Biochemist: The target is a 2Fe-2S ferredoxin from Pseudomonadota: MTVRLRAHHLLCVLTYVGKGYSAAFIANYDGIAERLRRGEDILIVSGPDDICAPLLGEPEPHCLRESAAERDRLAARDVEQLLGRPIRVGASLSLDAATLASMRAAFSAGLTREACQGCEWAGLCTTVAINTYRDTRV

The starting nanobody, numbered sequentially, is: EVQLVESGGGLVQPGGSLRLSCVGSGRAFRYLAVGWYRQAPGQEPEFLARIILVGAADYADSVKGRFTISRDLAKSTVYLQMDYLKPEDTAVYYCNAGGTYGRNGAWGQGTQVTVSS

The two are predicted to dock like this:
């Protein structure tokens, strides 16, 4: 099985600690986090992804906004530089230990955070990174 | 911003060894993927090896078993150890930081490797 993720969610999973928009969102995200922790491959997609699924029934879903597409572009650019591999729609990757460690180090150094501007979770993500990614579920 | 300088090239006999160095500057360098490439005249760069921050590396099939990429973070340097060199390895060797298989990123000026009797 393959987890379908949009590019900026590659950054969000680094700091996921079981908080989100609703109980349904968190339950879905926890399931996805477990799949990623077990080494399931990721397929990069455009638009709403597996994490977004519980939000699509809400008025004005966050994942359909123009700002989400721009976050994807910025995240893809930044993650490509760290991994030396294409991060675009249709690309496949896994988050093995070396990849996670490299992405978390760059995230802590602020090198991948342009995609976080205007995100309501940015402060939480900063706190998690400062606390050395304690309690993350991926 | 990120600048790269390759060194360690030269003339070597078939079967010999060389170690190339890629010294990077700039605060971002340590976090970027670094790749080695080589280029013969009139051809596109050939990917050889890549290393990411935590030391995971991968190699083109053409050099697997003969070339080893490594990184010394304290010296801001990525190395390419080349063993059992053949005349076919003759090329200008380049390092690239932050690019994807020869696209984008920062390039050095290259170092010539010549394998000849």
């Amino acid at each position: 099985m393959t987890v379908r993720l949009r590019a900026h969610h590659l950054l969000c999973v680094l700091t996921y600690v079981g908080k989100g928009y609703s109980a349904a969102f968190i339950a879905n995200y926890d399931g996805i986090a477990e799949r990623l922790r077990r080494g399931e491959d990721i397929l990069i997609v455009s638009g709403p992804d597996d994490i977004c699924a519980p939000l699509l029934g809400e008025p004005e879903p966050h994942c359909l906004r123009e700002s989400a597409a721009e976050r994807d572009r910025l995240a893809a650019r930044d993650v490509e530089q760290l991994l030396g591999r294409p991060i675009r729609v249709g690309a496949s990757l896994s988050l093995d230990a070396a990849t996670l460690a490299s992405m978390r180090a760059a995230f802590s150094a602020g090198l991948t955070r342009e995609a976080c501007q205007g995100c309501e979770w940015a402060g939480l993500c900063t706190t998690v990174a400062i606390n050395t990614y304690r309690d993350t579920r991926v | 911003e990120v600048q790269l300088v390759e060194s360690g090239g030269g003339l070597v006999q078939p079967g010999g060894s060389l170690r190339l160095s890629c010294v990077g500057s700039g605060r971002a360098f340590r976090y970027l993927a670094v790749g080695w490439y080589r280029q013969a005249p009139g051809q596109e760069p050939e990917f050889l090896a890549r290393i990411i921050l935590v030391g995971a590396a991968d190699y083109a099939d053409s050099v697997k078993g003969r070339f080893t990429i490594s990184r010394d973070l304290a010296k801001s340097t990525v190395y390419l150890q080349m063993d059992y060199l053949k005349p076919e390895d003759t090329a200008v060797y380049y390092c690239n930081a932050g690019g994807t298989y020869g696209r984008n990123g920062a390039w050095g000026q290259g170092t010539q490797v010549t394998v000849s009797s």

Structural biologist: All structures and outcomes here are computational predictions, with no measurements behind them.

Biochemist: What comes of mutating the binder's arginine 50 to leucine and alanine 56 to serine, both in CDR2?

Structural biologist: Arg50 lies against target Gly84 and Arg85, while Ala56 grazes target Ala98. The variant is superior by the score and becomes the baseline. Leu50 keeps only the Gly84 contact, and Ser56 still grazes Ala98. Relieving repulsion between the arginines probably helps, though neither mutation is tested alone.

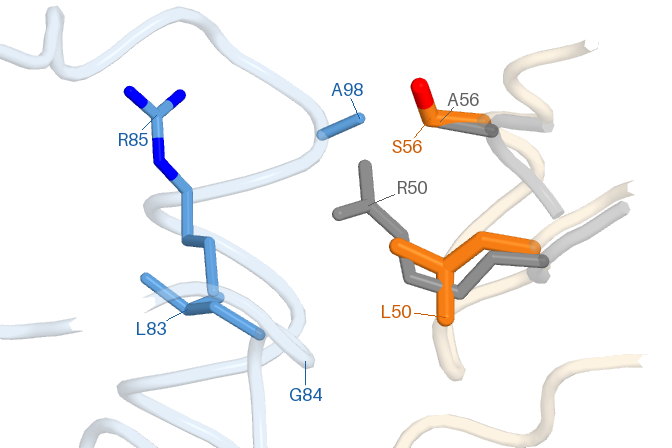
Arginine 50 to leucine and alanine 56 to serine near target Gly84, Arg85 and Ala98, with old side chains gray, new ones orange and target residues blue. Each close-up shows one of several predicted models, with close polar atoms joined by dashes; the discussion ignores those that don't recur across predictions.

Biochemist: And glycine 98 to aspartate, in CDR3?

Structural biologist: Gly98 brushes target Glu80 and Gln81. This variant is far inferior by the score, with no reliable placement on the target. Crowding may be responsible, perhaps compounded by repulsion from Glu80.

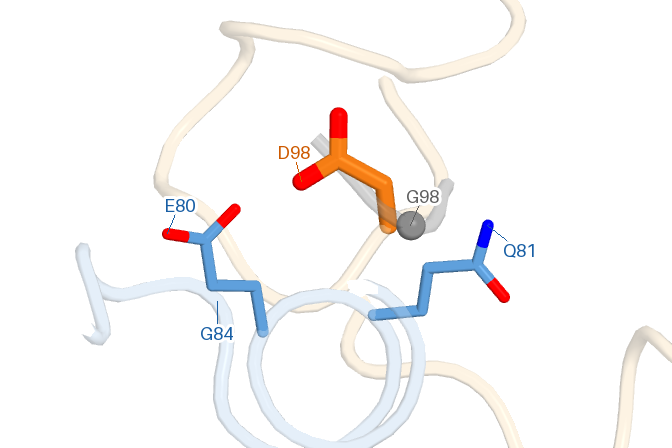
Glycine 98 to aspartate, overlaid on the baseline pose beside target Glu80 and Gln81.

Biochemist: What about isoleucine 52 to glutamate with tyrosine 101 to isoleucine?

Structural biologist: Ile52 in CDR2 contacts target Leu83, and Tyr101 in CDR3 meets target Pro86. By the score, the pair is greatly inferior, and no convincing complex emerges. A charge against hydrophobic Leu83 could be costly, but either mutation may contribute.

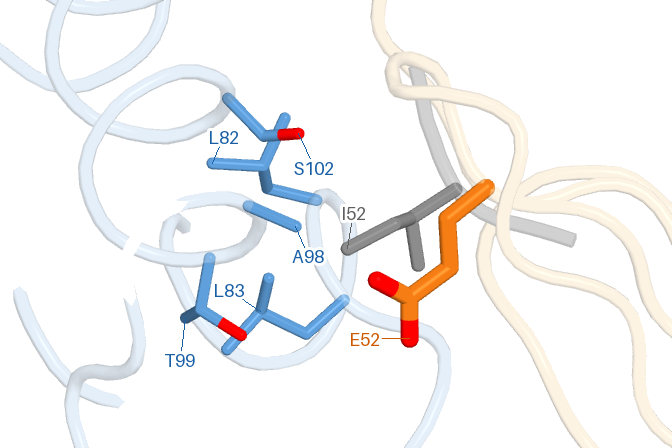
Isoleucine 52 to glutamate near target Leu82 and Leu83.

Biochemist: How does alanine 33 to isoleucine fare, in CDR1?

Structural biologist: Ala33 touches target Leu83 and shares a backbone-to-backbone hydrogen bond with target Gln81. Isoleucine proves far inferior, leaving the binder's position uncertain. A bulky, branched side chain probably cannot fit where the backbones come so close.

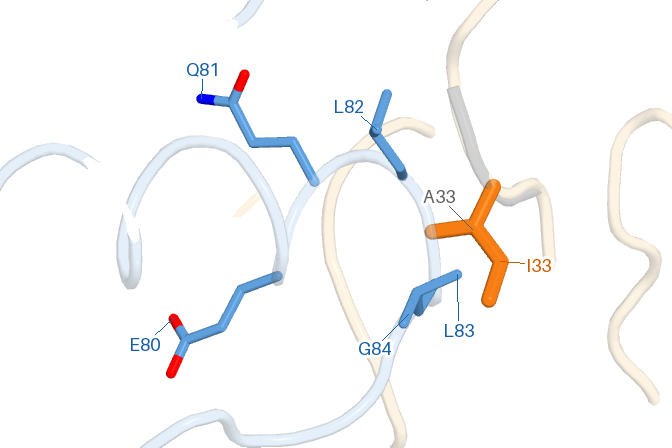
Alanine 33 to isoleucine, overlaid on the baseline pose beside target Gln81 and Leu83.

Biochemist: And the binder's tyrosine 101 to aspartate?

Structural biologist: Tyr101 rests on target Pro86. The score is essentially unchanged, and the baseline keeps tyrosine. Aspartate hardly reaches Pro86, which suggests the ring's contact adds little.

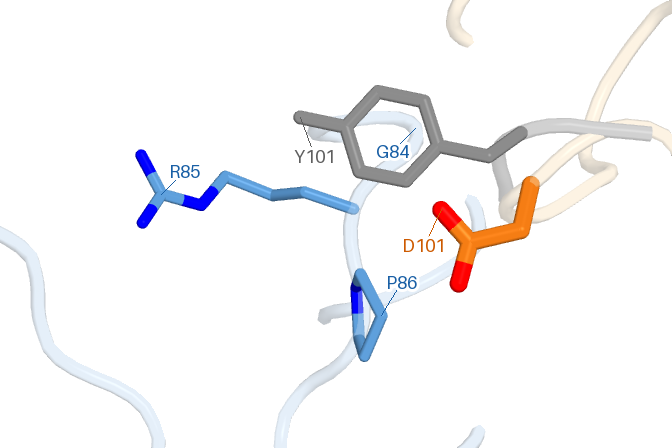
Tyrosine 101 to aspartate near target Arg85 and Pro86.

Biochemist: What does leucine 32 to proline do in CDR1?

Structural biologist: Leu32 leans on target Gln81. The result is far inferior by the score and lacks a dependable pose. Proline restricts the backbone and may distort the stretch through which neighboring Ala33 hydrogen-bonds to the target.

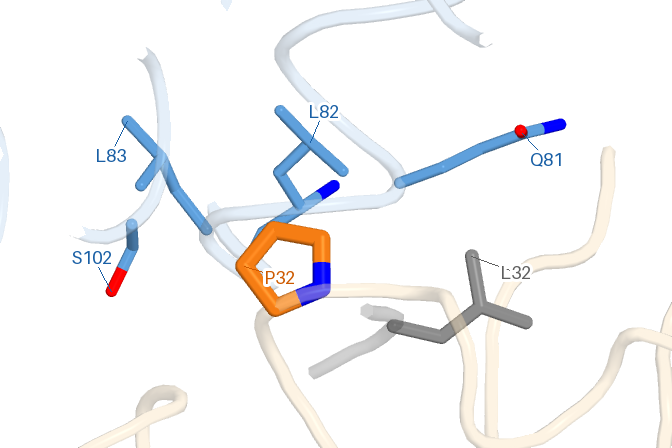
Leucine 32 to proline, overlaid on the baseline pose near target Gln81 and Leu82.

Biochemist: What about isoleucine 52 to leucine?

Structural biologist: The binder's Ile52 sits against target Leu83. Leucine is inferior by the score, although it retains that contact. Side-chain shape seems to matter here as well as hydrophobicity.

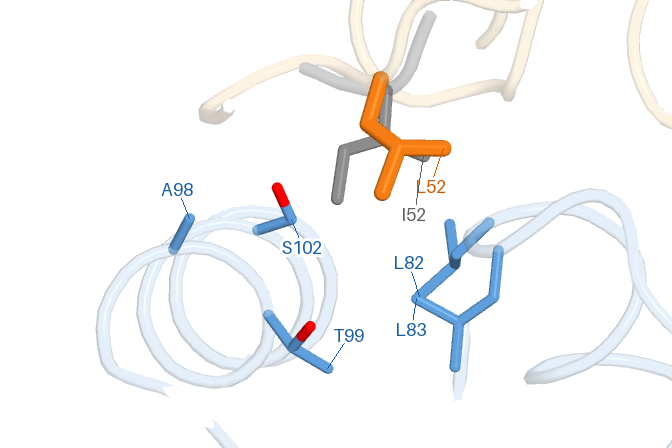
Isoleucine 52 to leucine near target Leu83 and Thr99.

Biochemist: And leucine 53 to valine, next door?

Structural biologist: Leu53 contacts target Ser102. Valine comes out inferior. It still touches Ser102, and binder Asp58 even gains a salt bridge to target Arg85, so the contacts do not explain the decline.

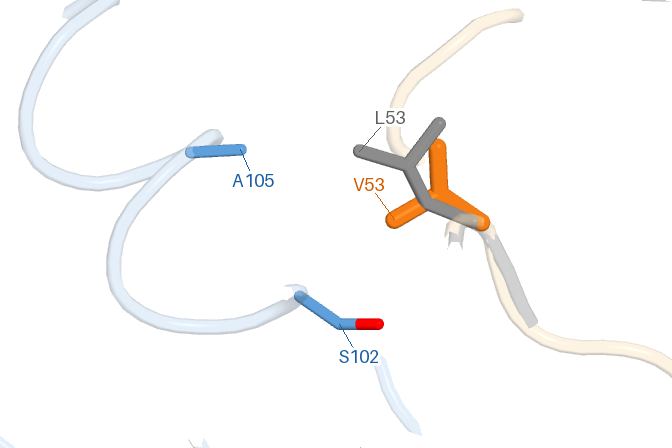
Leucine 53 to valine near target Ser102 and Ala105.

Biochemist: How about alanine 33 to threonine?

Structural biologist: The binder's Ala33 bonds to the backbone of target Gln81 and touches Leu83. By the score, this variant is inferior. Threonine keeps both interactions, adds a backbone bond to target Leu82, and contacts Leu82 and Gly84, but binder Leu50 loses Gly84. As with isoleucine, extra bulk may disturb a close fit.

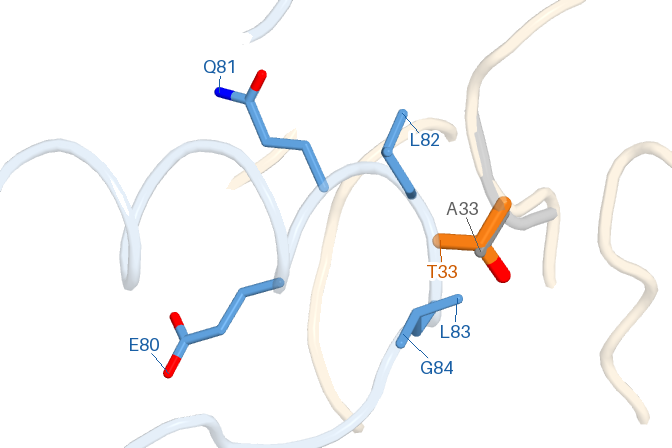
Alanine 33 to threonine beside target Gln81, Leu82, Leu83 and Gly84.

Biochemist: And valine 54 to tyrosine, in CDR2?

Structural biologist: Val54 touches target Ala98, Ala101 and Ser102, and its backbone hydrogen-bonds to Ser102. Tyrosine is superior by the score and joins the baseline. The partners and the bond stay the same, but the ring may cover these small helix residues more fully.

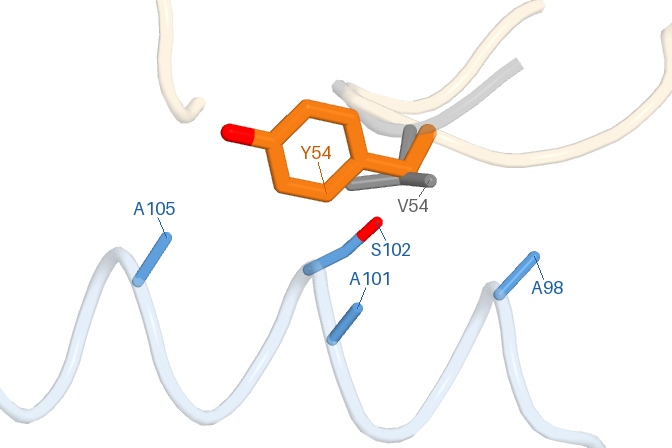
Valine 54 to tyrosine near target Ala98, Ala101 and Ser102.

Biochemist: What happens with tyrosine 54 to arginine plus threonine 100 to lysine?

Structural biologist: Tyr54 covers that helix patch, while Thr100 in CDR3 meets target Glu80, Gly84, Arg85 and Pro86. The combination is far inferior, and the binder shifts. Arg54 keeps the backbone bond but no longer rests against Ser102, and Lys100 finds no stable partner. Repulsion between lysine and Arg85 is plausible, though the two mutations' effects cannot be separated.

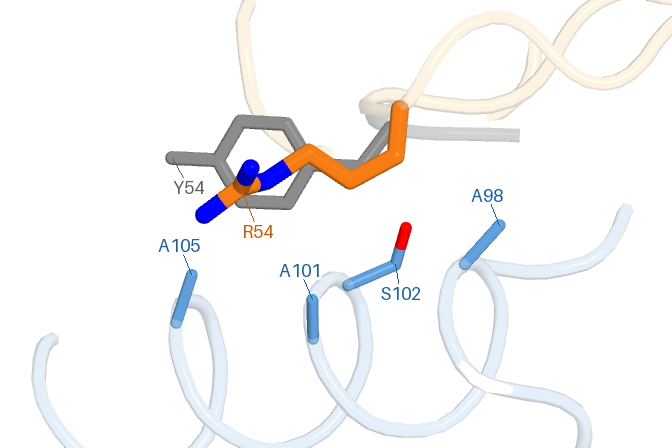
Tyrosine 54 to arginine near target Ala98, Ala101 and Ser102.

Biochemist: And isoleucine 52 to leucine on the present baseline?

Structural biologist: Ile52 still contacts target Leu83. This time leucine is far inferior by the score. It keeps Leu83, but binder Tyr54 loses its contact with target Ala98 and its bond to Ser102. Isoleucine may therefore help position the whole loop.

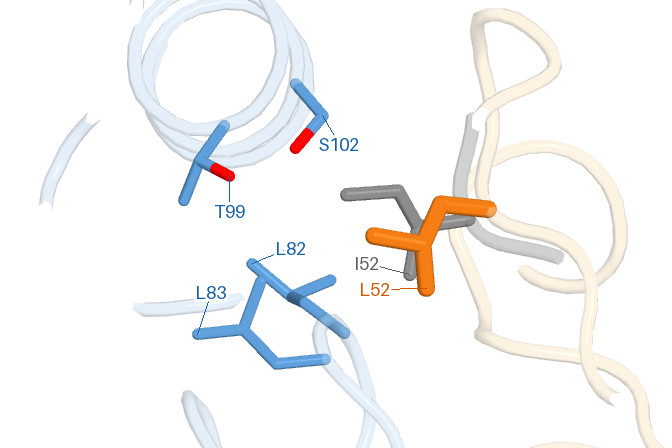
Isoleucine 52 to leucine near target Leu83 and Ser102.

Biochemist: What about leucine 53 to isoleucine with tyrosine 101 to aspartate?

Structural biologist: These binder residues touch target Ser102 and Pro86, respectively. The score marks the variant as inferior. Ile53 retains Ser102, Asp101 skims target Pro86 and Arg88, and Tyr54 trades target Ala98 for Ala105. Since aspartate alone is neutral on the earlier baseline, suspicion falls on Ile53, which branches near the backbone as valine does.

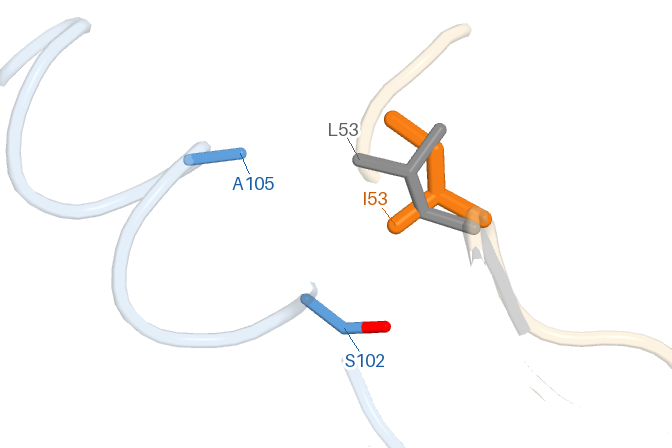
Leucine 53 to isoleucine near target Ser102 and Ala105.

Biochemist: How does glycine 98 to serine fare?

Structural biologist: The binder's Gly98 just reaches target Gln81. Serine is greatly inferior by the score. It brushes target Glu80 and Gln81, while Tyr54 loses target Ala98 and Thr100 loses Glu80. Even a small side chain appears to unsettle the fit.

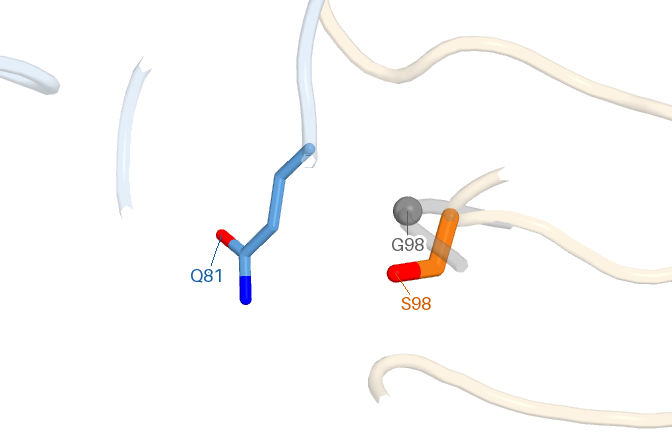
Glycine 98 to serine beside target Gln81.

Biochemist: And glycine 98 to arginine?

Structural biologist: Glycine again offers only that light touch on target Gln81. This variant is also far inferior. Arginine settles against Gln81, but binder Thr100 loses target Gly84, Arg85 and Pro86. Together, the replacements suggest that CDR3 needs glycine's small size or backbone freedom.

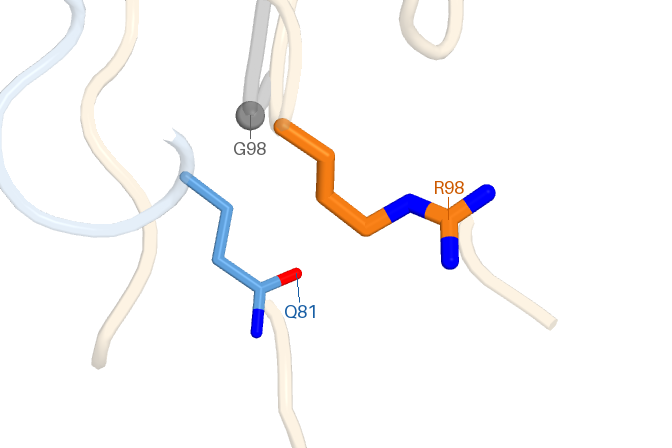
Glycine 98 to arginine beside target Gln81.

Biochemist: Which design is best overall?

Structural biologist: The baseline carrying Leu50, Ser56 and Tyr54, which is far superior to the start by the score and has a confidently predicted interface: EVQLVESGGGLVQPGGSLRLSCVGSGRAFRYLAVGWYRQAPGQEPEFLALIILYGSADYADSVKGRFTISRDLAKSTVYLQMDYLKPEDTAVYYCNAGGTYGRNGAWGQGTQVTVSS

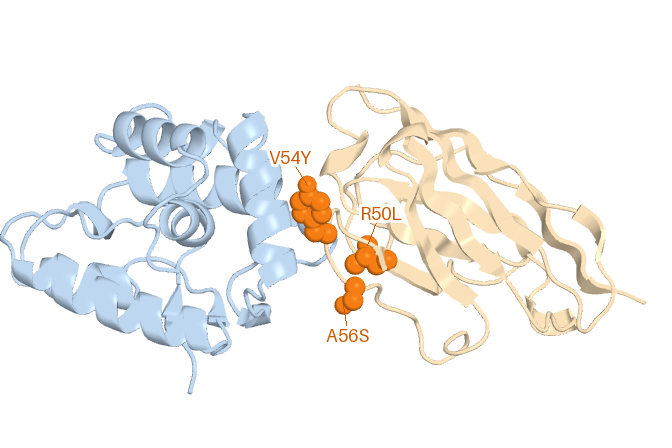
The final complex, with the target pale blue, the binder pale orange and side chains that differ from the start as orange spheres.

Biochemist: So what does this target want from a binder?

Structural biologist: The predictions favor a close fit along target Glu80 through Pro86. On the binder, that means leucine at 32, a small alanine at 33 with its backbone bond, isoleucine at 52 against Leu83, glycine at 98, and probably threonine at 100 and an uncharged residue at 50. Against the target helix around Ser102, they favor leucine at 53 and tyrosine's broad ring at 54. Binder Tyr31 covers target Ala105, Ala106, Ala109 and Leu111, though its importance is untested, while position 101 tolerates aspartate.

They disfavor proline at 32, added bulk at 33, side chains at 98, and reshaping 52 or 53. Less certainly, they argue against positive charge near target Arg85 and negative charge against Leu83. Extra contacts seem not to pay when they displace existing ones.